This post follows a 72-residue helical minibinder as it is altered, a change or two at a time, against a HEPN domain-containing protein from Vibrio. Structures and outcomes here are all computed: every effect on binding comes from a modelled interface score, not from an experiment.

Target sequence: MINKQFDDMSVNPRYWQNKSRDLFRSARVLWKAMKEDSSLSVSCYATYKMLMGMSFEALLKGLLISSQEVAISDLATHNLVELAKDSGLNLTKNENKIFTVLTDYILWAGKYPIPKNSRQLQQHRTTTSVTEQRKVKFGDLDVNEPNGALDFDNLKPMWLKISKMY
Starting binder sequence: SIKRIARYLVHAFRFLPPEELKKFLEEVLKQMGIKDDDEIRRLAEEVVEIYENDRAEAAEAFIEFLKHLEAR

This is the structural model for those sequences.
Amino acid sequence: MINKQFDDMSVNPRYWQNKSRDLFRSARVLWKAMKEDSSLSVSCYATYKMLMGMSFEALLKGLLISSQEVAISDLATHNLVELAKDSGLNLTKNENKIFTVLTDYILWAGKYPIPKNSRQLQQHRTTTSVTEQRKVKFGDLDVNEPNGALDFDNLKPMWLKISKMY
Amino acid sequence: SIKRIARYLVHAFRFLPPEELKKFLEEVLKQMGIKDDDEIRRLAEEVVEIYENDRAEAAEAFIEFLKHLEAR
């Protein structure tokens, strides 16, 4: 019973798409709360990005399963850029940057305060800056502000596009 | 106005280390009209102390303080 249920679920891309949709909806709930409450916008942002990243991961793995026979080892990666490439997507430059940032949130940035080493931290800061931030002047300071690239309303079209490829 | 700088505030409390946050908060306080440098420094230090324990509480406290300043 359980072995057959596992086997049936493992080859059905719809289970992966449904899991992705659950994560996508969870991220939307957080996003709405963050828009209404500045303290939640601070404390929940990393978790929001992690949920969006995990949603894309599940979506791309299901797409990979739907388009070809895959080994279980092909599903072990968390790298969204690799999964997108293997699934046949041609990512724009901006989409590539977004998936690079979200991959970090799946791997560590959504769960832990630091990665394994300082090089990974530096790379994350650089990738985040070029992907989701814009430099502006504020008085005598150079500061960063969000550029909207990781906003839910900007990520939703990407999610819908991939979901329609099933 | 606070609305205009809200995006900078949220970004700062999300990402800045304490030393950079202190400088940012001092600049915000100057922009909001506080002239006494000692008061600016003390207020920024108080917010950073909260921040080191709870970033979200620090953001909430500072934003509420700015709303109070704007109302006077």

The starting design sits across two neighbouring surfaces of the target. One is a strand region running from Gln133 to Pro146, with Phe138 as its greasy centre. The other is a helical face that includes Ser39, Ser41, Val42 and Tyr45. Helix 1 of the binder spans both: its Ile5 and Tyr8 lie against the strands, its His11 meets target Gln133 and Asn144, and its Phe13, Arg14 and Phe15 reach the helical face. Binder helix 2 adds Phe24, Glu27, Val28 and Gln31 around target Phe138, while helix 4 places Arg55 against target Val42 and Ala56 against target Ser39.

Each variant below is compared with the parent, meaning the best design so far. Changes carry forward only when the variant replaces its parent.

## Variant 1: positions 15 and 56

What happens with Phe15→Tyr on helix 1 and Ala56→Gly on helix 4? In the parent, Phe15 rests on the target's Tyr45 and Thr128, and Ala56 sits against target Ser39.

Result: The pair is predicted to stabilize the complex, and both changes pass into the new parent. Tyr15 now hydrogen-bonds to target Lys49 and Glu132 while keeping its contact with Thr128. Gly56 makes a hydrogen bond from its backbone to target Ser39. A likely factor is the tyrosine hydroxyl, which gives an aromatic ring a polar partner, though the two changes are not separated.

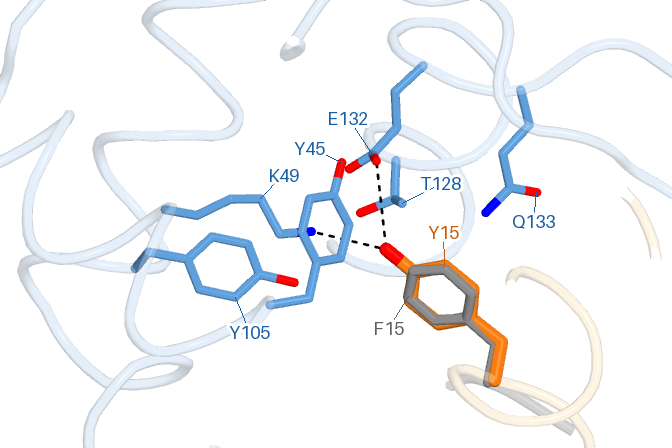
Close-up of Phe15→Tyr, with the old side chain in gray, the new one in orange, and target residues including Tyr45, Lys49, Thr128 and Glu132 in blue. Each close-up shows one of several predicted models, with close polar atoms joined by dashes; the description keeps to bonds found in a majority of the models.

## Variant 2: positions 11 and 55

Can helix 1 take His11→Trp while helix 4 takes Arg55→Pro? His11 touches the target's Gln133, Asn144 and Glu145; Arg55 lies along target Val42.

Result: Predicted affinity drops steeply, and the parent stays. The model does not settle on a reliable placement, so there are no new contacts to interpret. Proline tends to disrupt helices, which may contribute, but the bulky tryptophan arrived with it and neither can be blamed alone.

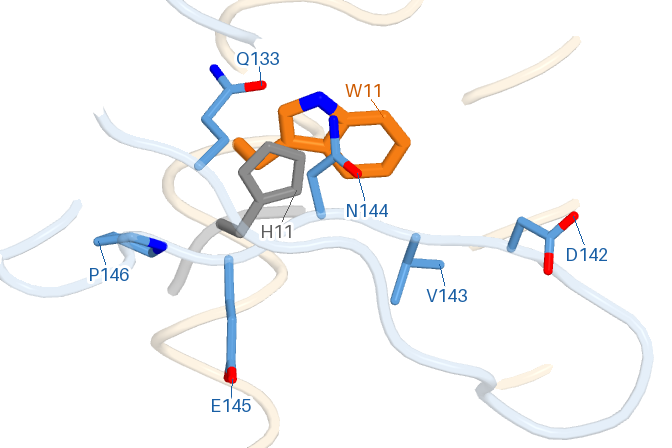
Close-up of His11→Trp near target residues Gln133, Asn144, Glu145 and Pro146.

## Variant 3: position 60

Does a shorter acid do better on helix 4? The only change is Glu60→Asp. Glu60 touches target Ser39 but also sits near Asp37, a residue of the same charge.

Result: The variant scores level with the parent, which is kept. Asp60 gains hydrogen bonds to target Ser38 and to the backbone of Ser39, yet remains close to Asp37. The negative charge is unchanged, so lingering repulsion may offset the new bonds.

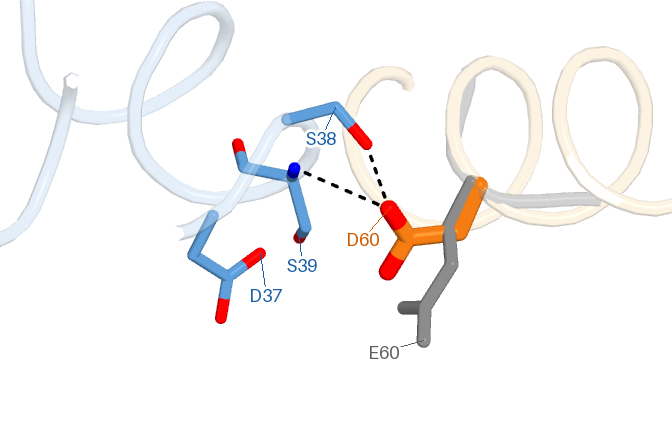
Close-up of Glu60→Asp beside target residues Asp37, Ser38 and Ser39.

## Variant 4: positions 14 and 27

How replaceable are two charged side chains, when Arg14→Lys is combined with Glu27→Leu? Arg14 hydrogen-bonds to target Ser41, at both its side chain and its backbone, and packs against Tyr45. Glu27, on helix 2, lies over the target's Phe138, Gly139 and Leu141, with the like-charged Asp140 nearby.

Result: This variant scores far below the parent and is dropped. No dependable pose emerges, so the new contacts are unknown. Lysine keeps arginine's charge but has fewer hydrogen-bonding groups, which could matter at Ser41; the leucine's share remains open.

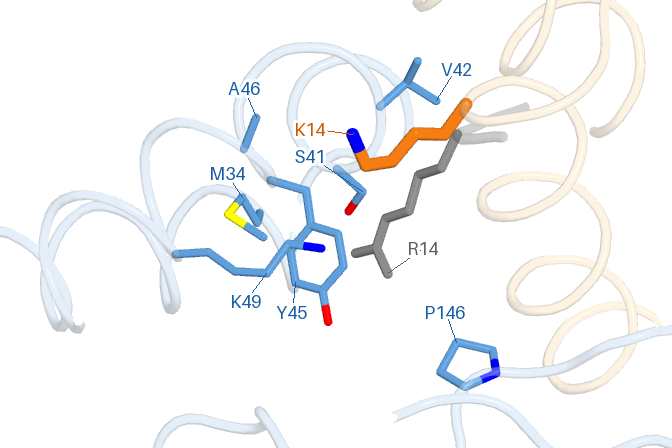
Close-up of Arg14→Lys near target residues Ser41, Val42, Tyr45 and Lys49.

## Variant 5: positions 13 and 14

What if Arg14→Lys comes instead with its neighbour's change, Phe13→Gln? Phe13 packs against target Val42, and Arg14 holds the same Ser41 and Tyr45 contacts as before.

Result: The complex is predicted to be strongly destabilized, and the parent stands. Once more the modelled placement is too uncertain to read. Polar glutamine is a poorer match than phenylalanine for the greasy Val42, a plausible part of the loss, though Arg14 changed too.

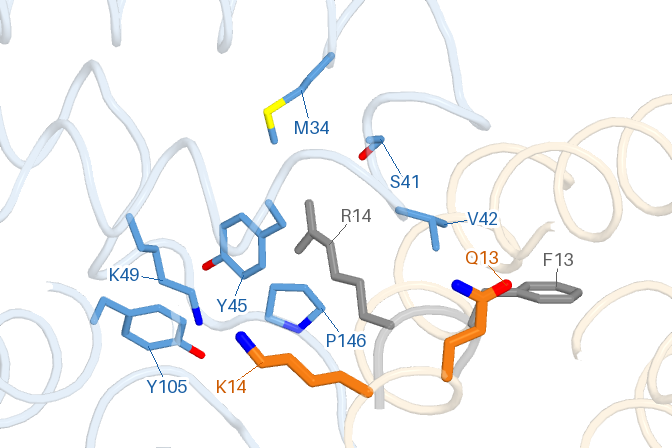
Close-up of Arg14→Lys and Phe13→Gln, laid onto the earlier design's pose, with target residues including Ser41, Val42 and Tyr45.

## Variant 6: position 11

Would a small polar residue suit the middle of helix 1? This variant makes one change, His11→Asn, where the histidine touches target Gln133, Asn144 and Glu145.

Result: Predicted affinity increases, and Asn11 joins the parent. It hydrogen-bonds to the backbone of target Asn144 and packs against Asn144, Glu145 and Pro146. Because nothing else changed, the gain belongs to this substitution; a compact amide that can bond to the strand's backbone is a reasonable explanation.

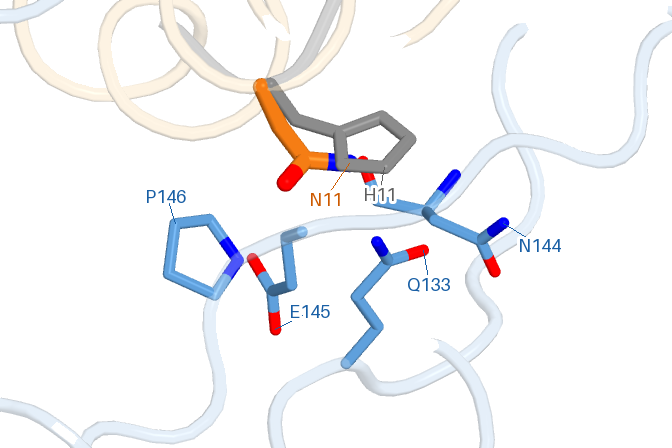
Close-up of His11→Asn with target residues Gln133, Asn144, Glu145 and Pro146.

## Variant 7: positions 14 and 59

How much rests on the arginine's side chain? Here Arg14→Ala removes most of it, alongside Ala59→Ser on helix 4. Arg14 still bonds to target Ser41 and packs on Tyr45, whereas Ala59 makes only marginal contact with target Ser38 and Val42.

Result: Predicted affinity is much lower, and neither change is kept. The model offers no trustworthy new pose. Alanine cannot form side-chain hydrogen bonds, so losing those to Ser41 is the likelier cause, but the serine was not tested separately.

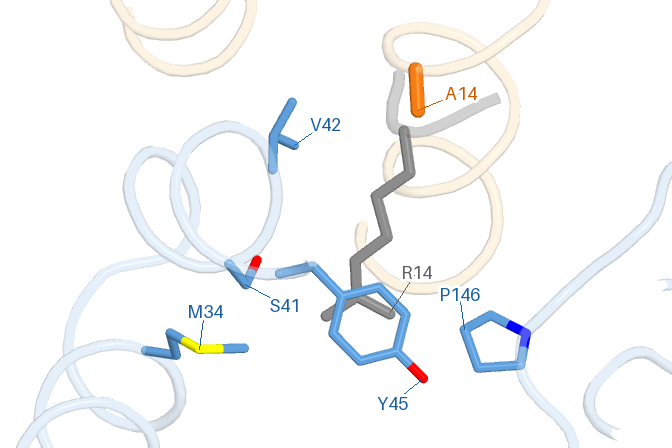
Close-up of Arg14→Ala near target residues Met34, Ser41, Val42, Tyr45 and Pro146.

## Variant 8: positions 11 and 15

Do larger aromatics improve helix 1? The changes are Asn11→Tyr and Tyr15→Trp. Asn11 bonds to the backbone of target Asn144 and packs on Glu145 and Pro146; Tyr15 bonds to target Lys49 and Glu132 and packs on Thr128 and Gln133.

Result: The variant scores below its parent, which remains in place. Tyr11 bonds to target Glu132 and packs widely along the strand, from Gln133 to Pro146. Trp15 turns to target Leu121, His124 and Arg125. Meanwhile the unchanged Arg14 loses its Ser41 bonds and its Tyr45 contact, and ends up near the like-charged Lys49. The added packing seemingly does not repay the lost polar contacts.

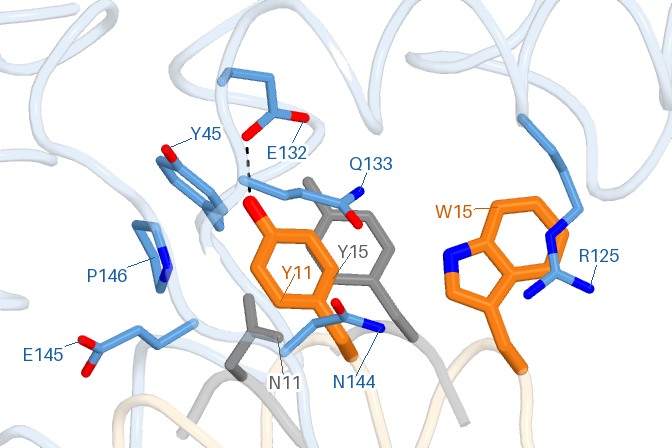
Close-up of Asn11→Tyr and Tyr15→Trp with target residues including Tyr45, Glu132, Gln133 and Asn144.

## Variant 9: position 27

Does helix 2 need its acid? Glu27→His is tested alone, with Glu27 now packing against target Leu141.

Result: Predicted affinity is practically unchanged, and the parent keeps its glutamate. His27 packs on the same Leu141. With the contact preserved, a flat outcome is unsurprising.

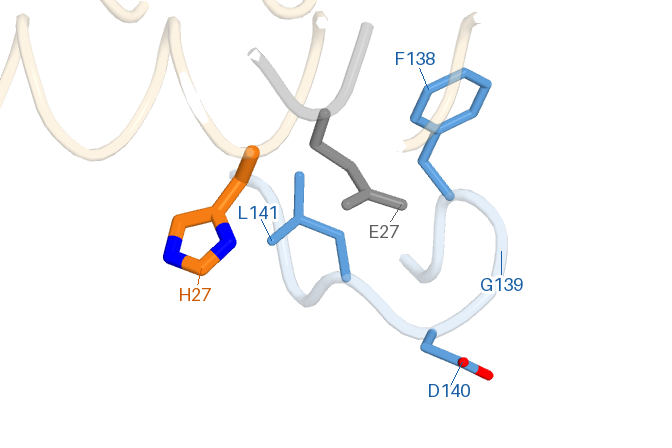
Close-up of Glu27→His around target residues Phe138, Gly139, Asp140 and Leu141.

## Variant 10: positions 24 and 60

What follows from reversing the charge on helix 4 with Glu60→Lys, while Phe24→Met trades a ring for a flexible chain on helix 2? Phe24 packs on target Leu141 and Val143; Glu60 touches Ser39 and sits near Asp37.

Result: The variant scores above the parent and takes its place, with both changes. Lys60 forms a salt bridge with target Asp37 and still touches Ser39. Met24 keeps Val143 but gives up Leu141. Turning a like-charge clash into an attraction is the plainest explanation, although methionine's contribution is not isolated.

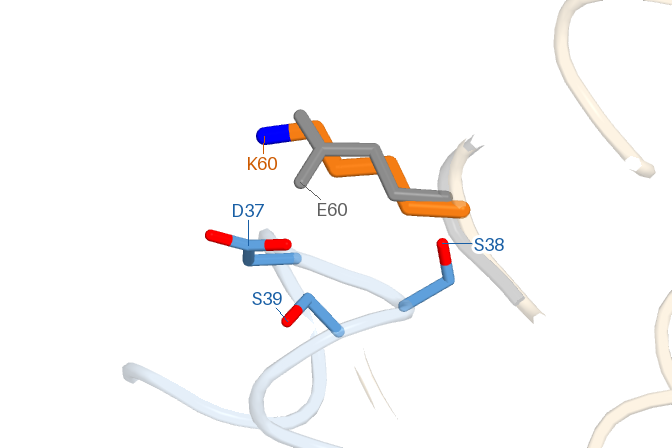
Close-up of Glu60→Lys beside target residues Asp37, Ser38 and Ser39.

## Variant 11: positions 4 and 13

Is a hydroxyl welcome beside target Val42? Phe13→Tyr asks that, together with Arg4→Leu near the start of helix 1. Phe13 packs on Val42, while Arg4 has no steady contact with the target.

Result: The two designs come out about even, and the parent is retained. Tyr13 still packs on Val42, and Leu4 touches nothing consistently. Small gains and losses are scattered elsewhere along the interface. Keeping an aromatic ring against Val42 may be why little changes.

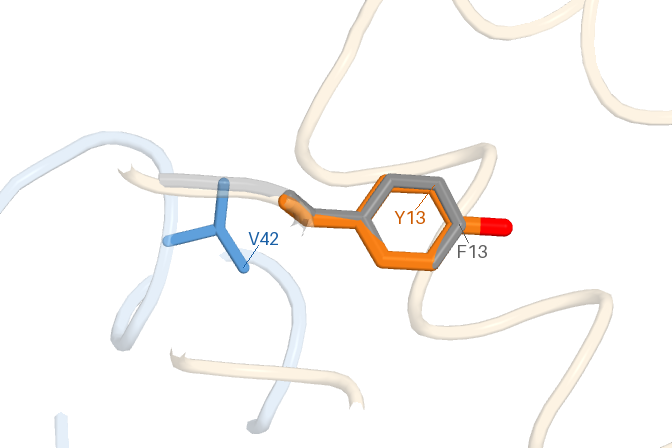
Close-up of Phe13→Tyr against target residue Val42.

## Variant 12: positions 10 and 14

Could broad aromatic packing stand in for the arginine? This variant pairs Arg14→Trp with Val10→Tyr. Val10 packs on target Ser41; Arg14 bonds to Ser41 and packs on Tyr45.

Result: The changes are predicted to destabilize the complex severely, and both are discarded. Trp14 does pack, on target Val42, Tyr45, Lys49 and Thr128, and Tyr10 moves onto Ser38 and Ser39. But the Ser41 bonds vanish, as do those from the binder's Tyr15 to Lys49 and Glu132. Greasy surface apparently cannot replace this polar network, though Tyr10 may share the blame.

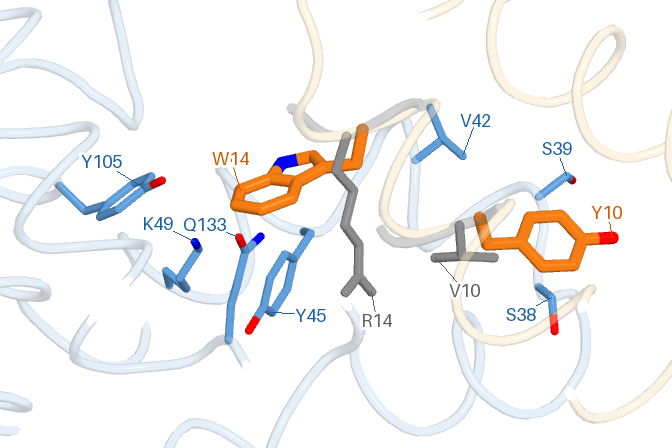
Close-up of Arg14→Trp and Val10→Tyr with target residues including Ser38, Ser39, Val42, Tyr45 and Lys49.

## Variant 13: positions 13 and 56

Is there space for bigger side chains where helices 1 and 4 meet the target? The changes are Phe13→Trp and Gly56→Asp. Phe13 packs on target Val42, and Gly56 only grazes Ser39 and Val42.

Result: Predicted affinity falls sharply, leaving the parent as it was. Trp13 stays on Val42, and Asp56 packs on target Ser39 and bonds to Ser43. In exchange, the binder's Lys60 loses its salt bridge to Asp37 and its contact with Ser39, and Arg14 loses its bond to the Ser41 side chain. Both changes add bulk, which may push neighbours out of place; which one matters more is unclear.

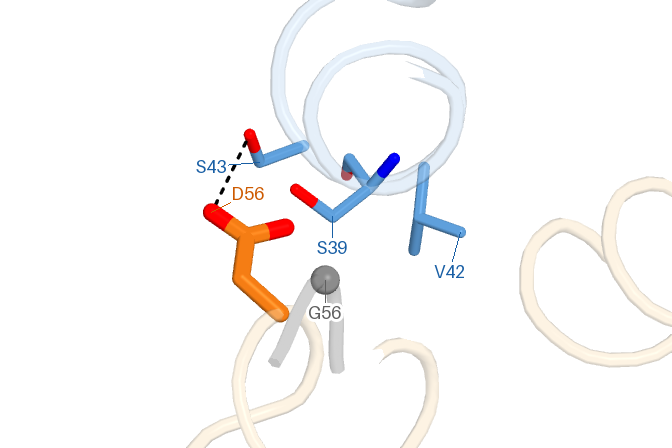
Close-up of Gly56→Asp near target residues Ser39, Val42 and Ser43.

## Variant 14: position 30

Does swapping one positive residue for another matter away from the interface? Lys30→Arg is the sole change, at a helix 2 position with no steady target contact.

Result: The score barely moves, and the parent retains its lysine. Arg30 finds no lasting contact either. The charge is the same and the target is out of reach, so there is little to alter binding.

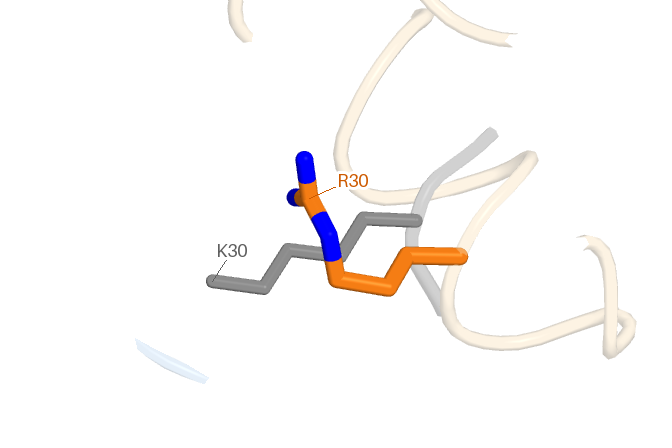
Close-up of Lys30→Arg, with no target residue close enough to be drawn.

## Variant 15: positions 8 and 28

Can a lysine replace an aromatic on the strand surface? Tyr8→Lys is joined by Val28→Ala on helix 2. Tyr8 packs on target Val136, Phe138, Val143 and Glu145; Val28 packs on Phe138.

Result: Predicted affinity is higher, and both changes enter the parent. Lys8 still lies along Val136, Phe138 and Val143, and adds a hydrogen bond to the backbone of target Lys137. Ala28 keeps its hold on Phe138. Nearby, the binder's Leu9 reaches Phe138 and Val10 reaches Pro146, while Asn11 and Tyr15 shed some packing. Lysine's long chain can pack while its charged end bonds, a probable advantage, but the alanine came along with it.

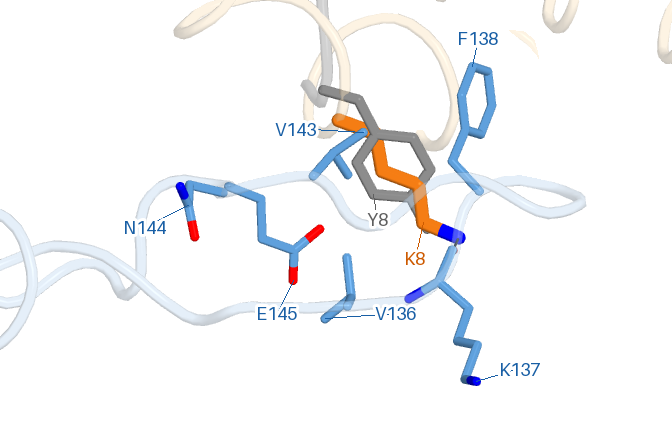
Close-up of Tyr8→Lys with target residues including Val136, Lys137, Phe138 and Val143.

## Variant 16: positions 24 and 52

Would a branched side chain serve better on helix 2? Met24→Ile is tried with Glu52→Leu on helix 3. Met24 packs on target Val143, and Glu52 has no steady contact.

Result: There is no meaningful shift in predicted affinity, so the parent is unchanged. Ile24 touches Phe138 as well as Val143, and Leu52 remains without a steady contact. Lys8 exchanges its backbone bond at Lys137 for a salt bridge with target Glu145, while Leu9 and Val10 lose their new contacts. These gains and losses may simply balance.

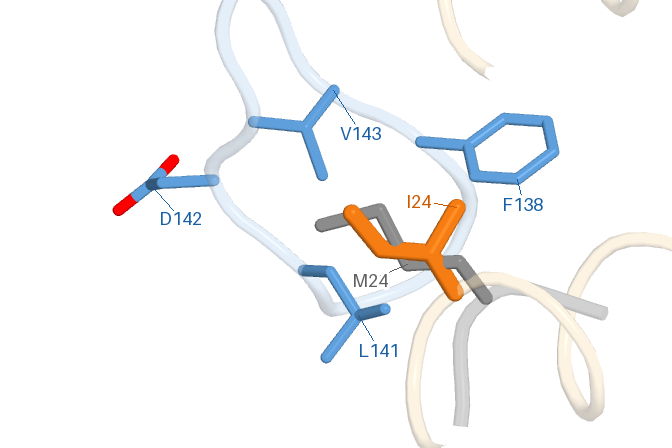
Close-up of Met24→Ile around target residues Phe138, Leu141, Asp142 and Val143.

## The final design

The overall best is the parent that emerged from variant 15. It differs from the start by Tyr8→Lys, His11→Asn, Phe15→Tyr, Phe24→Met, Val28→Ala, Ala56→Gly and Glu60→Lys. Its predicted affinity is far higher than the starting design's, and its modelled interface is confident.

Final binder sequence: SIKRIARKLVNAFRYLPPEELKKMLEEALKQMGIKDDDEIRRLAEEVVEIYENDRGEAAKAFIEFLKHLEAR

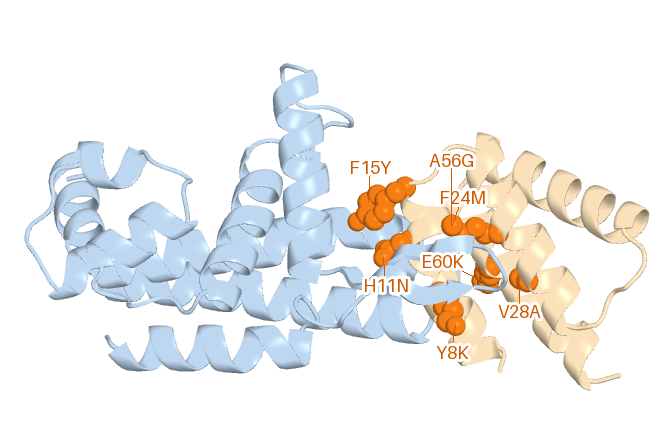
The whole final complex, with the target in pale blue, the binder in pale orange, and the side chains that differ from the start shown as orange spheres.

## What this target wants from a binder

The predictions favor a first helix that mixes greasy and polar contacts. Position 14 looks most demanding: arginine bonds to target Ser41, and every variant replacing it, with lysine, alanine or tryptophan, fell far behind, though always alongside another change. Position 13 favors a phenylalanine or tyrosine ring against target Val42; the glutamine and tryptophan variants did badly, again with partners.

At position 11, asparagine is the clearest lesson, since it improved the prediction alone by engaging the strand at Asn144. Larger aromatics there appeared only in losing pairs. Position 15 favors tyrosine, which can bond to target Lys49, over tryptophan. Position 8 suits a long chain such as lysine, able to pack on Val136, Phe138 and Val143 and also form a polar bond.

Around target Phe138 and Val143, helix 2 needs modest greasy contacts: methionine or isoleucine serves at position 24, and alanine suffices at 28. On helix 4, a small residue at 56 and a positive one at 60, near target Asp37, look best, although the final model shows Lys60 touching Ser39 without the salt bridge.

What to avoid, as far as these paired tests can tell, is giving up the Ser41 bonds for bulk, crowding position 56, or placing negative charge near Asp37. Changes at positions without steady target contact, such as 30, offer little.